Scientist: How does a nanobody grip a site where charged helix side chains lie beside hydrophobic residues and exposed strand backbone? The target is an acylphosphatase from Bacillaceae.

Target sequence: MVRLHITVSGNVQGVGYRYFAQMKASQFGITGWVRNLSEGGVEIVAVGDRENLEQFMDSLREGNPFSKVTDISFVELEDTEPFHSFKIKY

Starting nanobody: QVQLQESGGGLVQPGSSLRLSCAASGFNFEGYYMHWVRQAPGKGPEWVSIIKSLTDTPNYATSVKGRFSISRDNPSKTLYLQMNSLRPEDSAVYYCARQKFGAGWSPSGDGIDYRGQGTQVTVSS

Here is the predicted structure of the unmutated complex.
């Protein structure tokens, strides 16, 4: 189990990206949350197996049809306890 | 701006080892799959190796598998290629390269959006 803090840059607000991330998290068994950042972009905390997180990250890079992802960064966090689900935070 | 700077090339004898380095700046290095590509005089580019971002999972061209090892150090934003048991046919300019998001990738080099200036590797007796 790995916990990542992820920042996604690009045209990713107001285009259904958070819902897209939630769907992909469910597909790959990822728990955590996603939210819009006030400065633009999207912030994600994601917990899952390292291989599943790589697939989740690959989906985030591609984005949904209305989004354009220009950059992504992440750091690995110490606490790996999973969340109950993957939620959109407001 | 995206910058990739290769180093570590040189003139060596067959059977020698070299380690190439690639310093990255101007982008979130850790978020990208990274490649090594080489080009010998008068030939098209040849894909050498890829490393994924989170799992550090490598893959290699069959011509170098077992002899070359790709690695990355995300804190220092550096990509490496360890080249062992070098042969004259490995002589080329070696480029590190960044994979474009979302497009997929092929061994022909499609899906690469940036590469550096390259570092020359020459293997001769």

Colleague: Every structure and outcome here is computed, so however reasonable it looks, none is a measurement. The nanobody's CDR1 loop runs from the target's strand at Thr70 to Phe74 across to the helix bearing Glu54, Asp58 and Arg61. CDR2 sits against that helix, and CDR3 reaches between helix and strand. Numbering is sequential along each chain.

Scientist: What does N28H do in CDR1?

Colleague: It is expected to help, and is carried forward. Histidine keeps asparagine's hydrogen bond to target Asp71 and its contact with Ser73, but leaves Ile72. These contacts don't explain the gain.

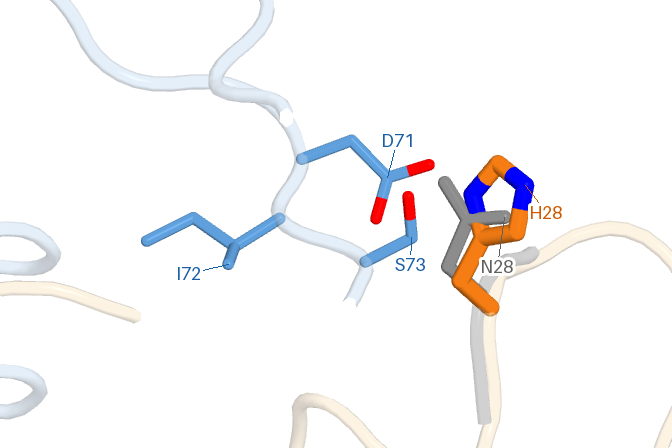
N28H is shown with the old side chain gray, the new one orange, and target Asp71, Ile72 and Ser73 blue. These views use one predicted model apiece and draw its polar contacts as dashes; some don't hold up in repeat predictions, and the text doesn't count them.

Scientist: And E30F, further along the loop?

Colleague: It comes out far behind in the prediction. Glu30 rests against target Phe74, so a second aromatic ring might seem a natural partner, but the mutant has no reliable placement on the target.

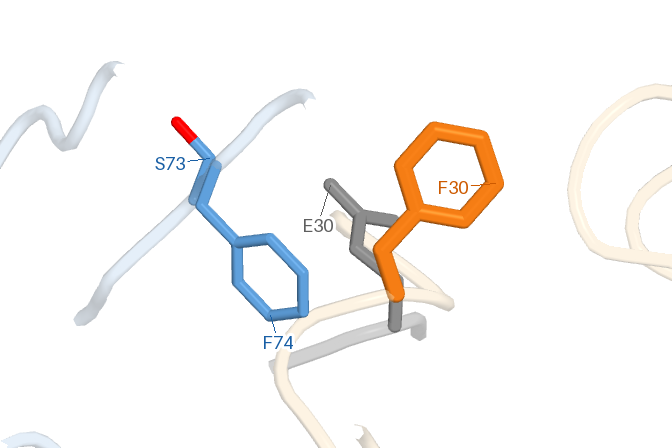
E30F is shown near target Ser73 and Phe74.

Scientist: What about F101N in CDR3?

Colleague: That is predicted to destabilize the complex greatly. Phe101 lies across target Arg61 and the stretch from Val69 to Ile72. With asparagine the docking becomes uncertain, perhaps because a small amide cannot replace that nonpolar surface.

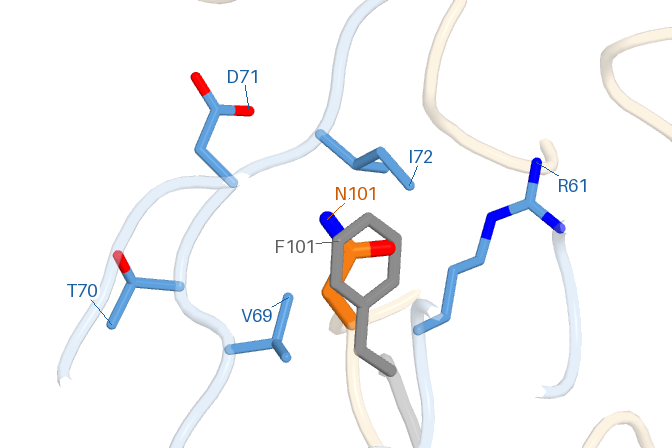
F101N is shown with target Arg61 and Val69 through Ile72.

Scientist: How does Y33H fare in CDR1?

Colleague: It comes out about level, so Tyr33 stays. Histidine retains the hydrogen bond to target Asp58 while giving up tyrosine's packing and its bond to Glu54, which suggests those are dispensable here.

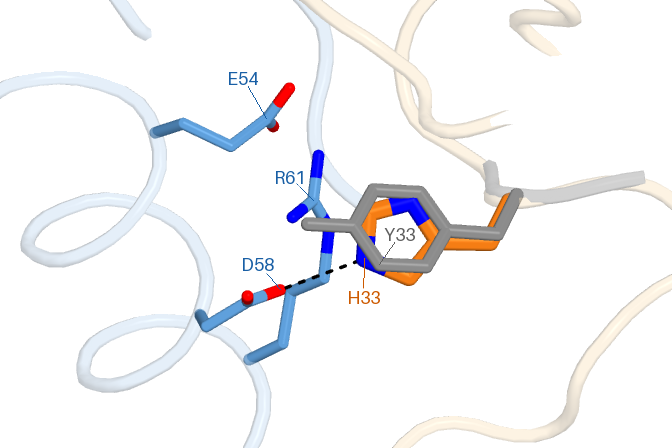
Y33H is shown with target Glu54, Asp58 and Arg61.

Scientist: And F101L?

Colleague: The modelled interaction gets stronger, making this the best design so far. Leucine covers the same target residues except Val69, so an aromatic ring seems unnecessary. Elsewhere, binder Ser53 gains a backbone hydrogen bond to target Glu54 and binder Leu54 reaches target Met57, though binder Tyr32 loses its bond to target Thr70. The benefit may partly reflect that resettling.

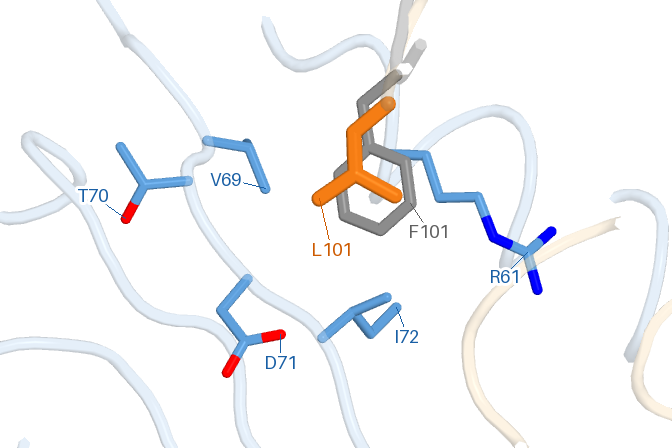
F101L is shown with target Arg61 and Val69 through Ile72.

Scientist: What happens with H28V?

Colleague: It underperforms badly in silico, leaving no dependable pose. Valine's side chain cannot reproduce the hydrogen bond to target Asp71 that both histidine and asparagine make, a likely reason.

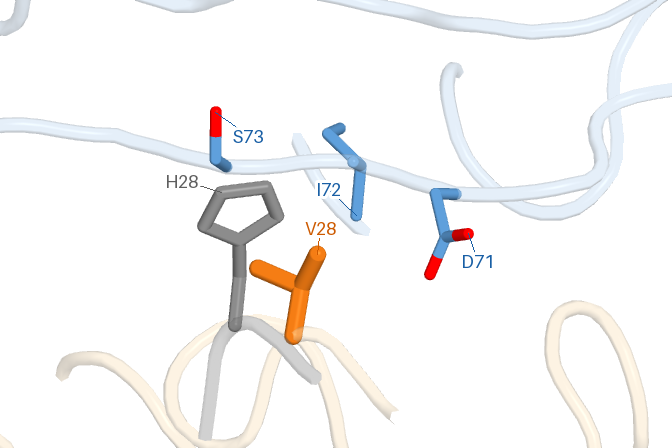
H28V is shown beside target Asp71, Ile72 and Ser73.

Scientist: And E30D?

Colleague: It is expected to hurt. Aspartate keeps the charge and still touches target Phe74, but is one carbon shorter. Binder Leu54 trades target Met57 for new contacts with Arg50 and Glu54, hinting at a shifted fit without settling the cause.

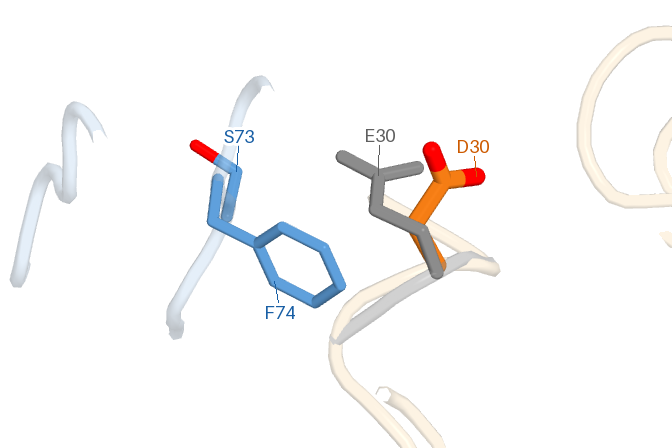
E30D is shown near target Ser73 and Phe74.

Scientist: What about E30M+T57N, spanning CDR1 and CDR2?

Colleague: The pair comes out behind in the prediction. Methionine touches target Phe74 as glutamate does, and binder position 57 makes no lasting contact either way. The binder loses its Ser53 backbone bond and its contact with target Met57, but neither substitution can be blamed alone.

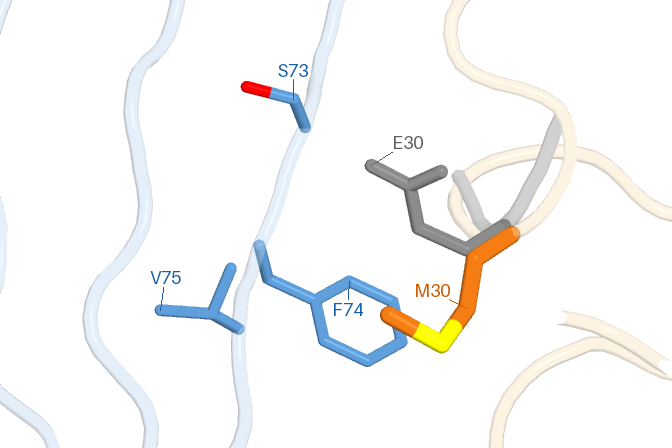
E30M is shown with target Ser73, Phe74 and Val75.

Scientist: What does L101P do?

Colleague: The modelled interaction gets much weaker. Proline touches only target Val69, abandoning Arg61, Thr70, Asp71 and Ile72. Its ring, tied back to the main chain, probably lacks the reach, and a new backbone bond between binder Gly102 and target Arg61 does not compensate.

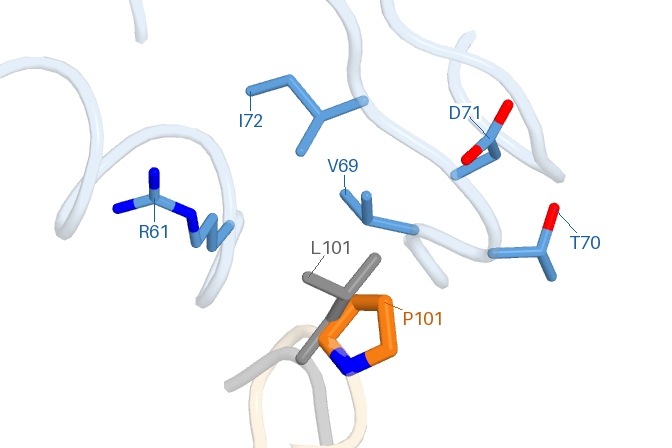
L101P is shown with target Arg61 and Val69 through Ile72.

Scientist: And L54F in CDR2?

Colleague: It is predicted to destabilize the complex. Binder Leu54 nestles among target Leu4, Arg50, Leu53, Met57 and Phe74. Phenylalanine keeps these and adds Val2, while binder Lys52 gains a salt bridge to target Glu51. However, binder Ser53 loses its backbone bond and Thr55 leaves target Glu51, so the extra bulk may displace the loop.

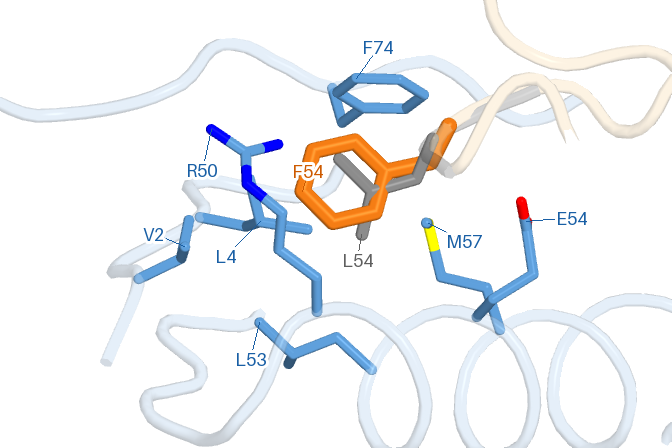
L54F is shown among target Val2, Leu4, Arg50, Leu53, Met57 and Phe74.

Scientist: How about Y32P in CDR1?

Colleague: It is expected to hurt a great deal. Tyrosine's hydrogen bond to target Asp71 disappears, and proline only grazes target Arg61. Neighbouring binder residues gain strand contacts, so proline may also be reshaping the loop.

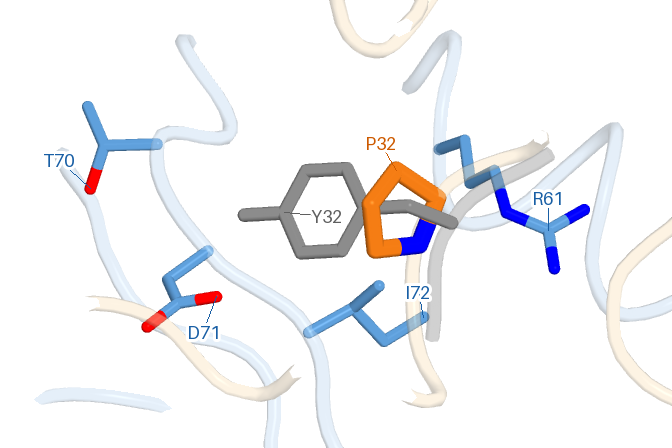
Y32P is shown with target Arg61, Thr70, Asp71 and Ile72.

Scientist: And Y33W next door?

Colleague: That mutant falls far behind in the prediction. Tryptophan bonds to target Glu54, but loses the contact with Arg61 and the hydrogen bond to Asp58. Tyrosine and histidine both make that Asp58 bond, so its loss, or the larger ring, could be responsible.

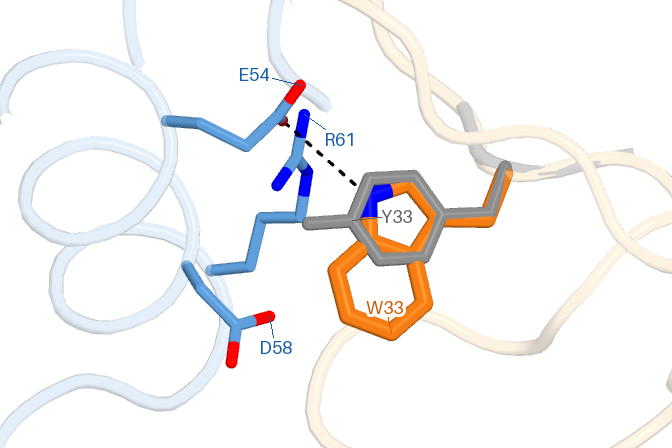
Y33W is shown with target Glu54, Asp58 and Arg61.

Scientist: What comes of H28S+E30N?

Colleague: It outperforms the best design so far in silico, and both substitutions are kept. Serine preserves the hydrogen bond to target Asp71, while asparagine still touches target Phe74 and adds a bond to its backbone. Binder Tyr32 also regains its bond to the target's Thr70 backbone. Fuller pairing with the strand plausibly helps, though the credit belongs to the pair.

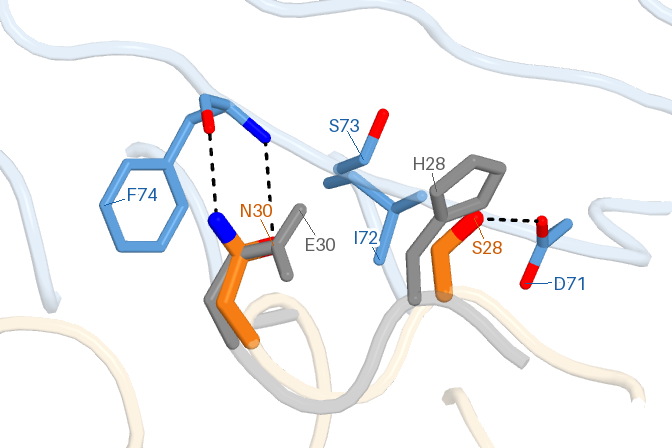
H28S+E30N is shown along target Asp71 through Phe74.

Scientist: And S53R in CDR2?

Colleague: It is predicted to destabilize the complex severely. Binder Ser53 hydrogen-bonds to target Glu54 and Arg61, whereas the mutant has no trustworthy pose. A long, positive side chain may crowd this spot and repel Arg61.

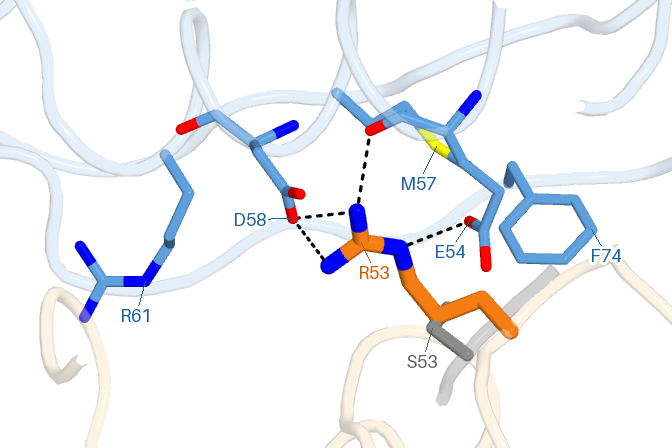
S53R is shown with target Glu54, Met57, Asp58 and Arg61.

Scientist: What about Y32H+T55N?

Colleague: This mutant underperforms by a wide margin in silico. Binder Tyr32 bonds to target Thr70 and Asp71, and binder Thr55 holds target Glu54 through both backbone and side chain. With both replaced, the placement is too uncertain to read, and their effects cannot be separated.

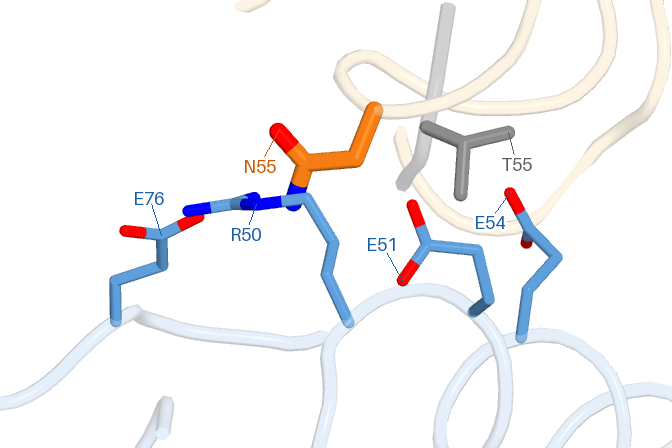
T55N is shown near target Arg50, Glu51 and Glu54, with the mutant laid onto the earlier design's pose.

Scientist: What does D56G do in CDR2?

Colleague: It is predicted to stabilize the complex, and is carried forward. Aspartate has no lasting target contact, glycine only brushes target Glu54, and binder Leu101 loses touch with target Ile72, so contacts don't explain it. Removing a negative charge near an acidic helix face, or letting the loop turn more freely, might contribute.

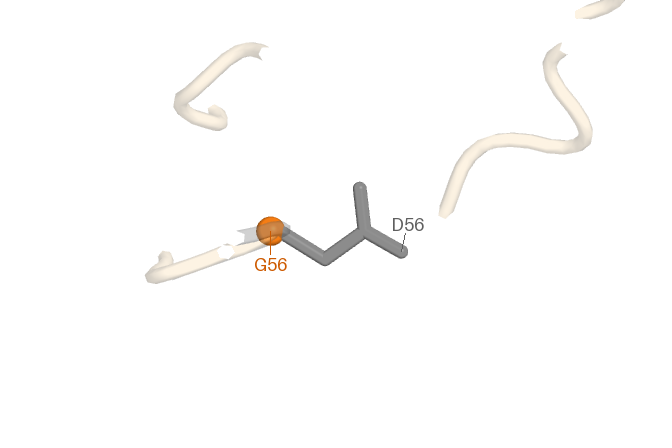
D56G is shown with no target residue close enough to be drawn.

Scientist: And Y32F+T55Y?

Colleague: The modelled interaction gets far weaker. Phenylalanine still touches target Asp71 but, lacking the hydroxyl, bonds to neither it nor Thr70. Binder Tyr55 keeps contact with target Arg50 and loses both bonds to Glu54. Either set of losses could matter.

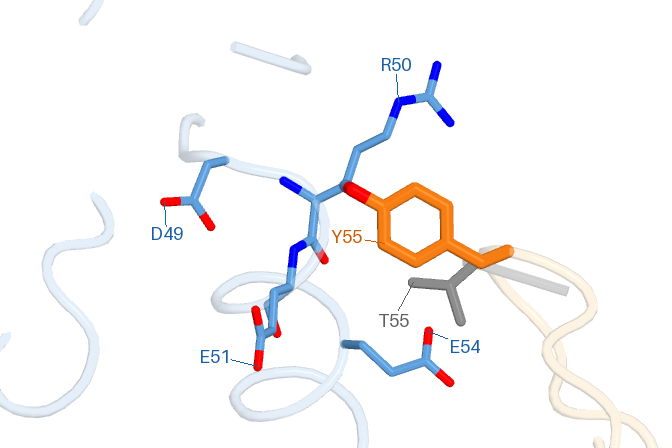
T55Y is shown with target Asp49, Arg50, Glu51 and Glu54.

Scientist: How does G31E fare in CDR1?

Colleague: It is expected to hurt badly. Gly31 bonds to target Arg61 through its backbone, and glutamate leaves no convincing pose. Despite the complementary charge, there may be no room for a side chain, or the loop may need glycine's backbone angles.

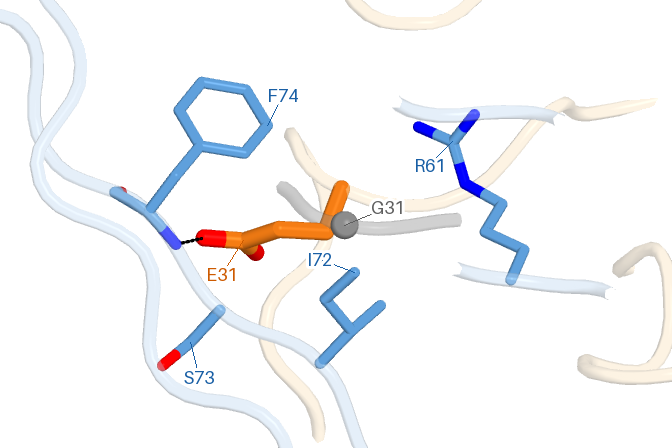
G31E is shown with target Arg61, Ile72, Ser73 and Phe74.

Scientist: Which design ranks highest overall?

Colleague: The one carrying N28S+E30N+D56G+F101L, which comes out far ahead of the start in the prediction and has a confidently modelled interface.

Its sequence: QVQLQESGGGLVQPGSSLRLSCAASGFSFNGYYMHWVRQAPGKGPEWVSIIKSLTGTPNYATSVKGRFSISRDNPSKTLYLQMNSLRPEDSAVYYCARQKLGAGWSPSGDGIDYRGQGTQVTVSS

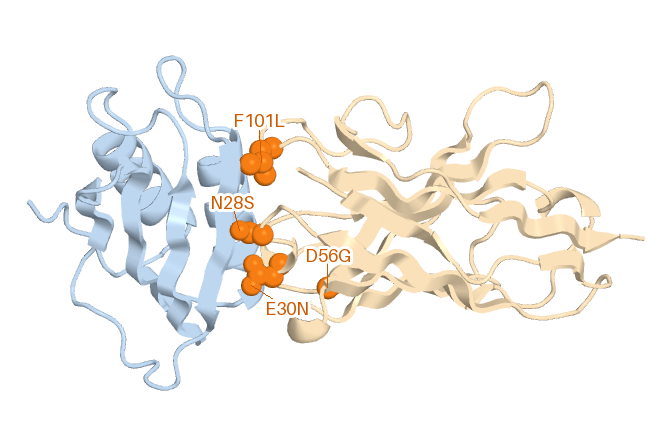
The whole complex is shown with the target pale blue, the binder pale orange, and side chains that differ from the start as orange spheres.

Scientist: So what does this target want from a binder?

Colleague: Along the target's strand, the predictions favor hydrogen-bonding partners: a polar binder residue at 28 for Asp71, with Ser28 and Asn30 the best combination tried, and Tyr32 reaching Thr70 and Asp71. Against the helix, they favor binder Gly31, Ser53 and Thr55, compact residues that bond to target Arg61 or Glu54, plus tyrosine or histidine at 33 for target Asp58. Leucine suits the packing positions, binder 54 and 101, better than phenylalanine does, and glycine is preferred to aspartate at 56.

They disfavor extra bulk at binder 31, 33, 53 and 54, proline at 32 or 101, asparagine at 101, phenylalanine or aspartate at 30, and substitutions that strip away the hydrogen bonds to target Asp71.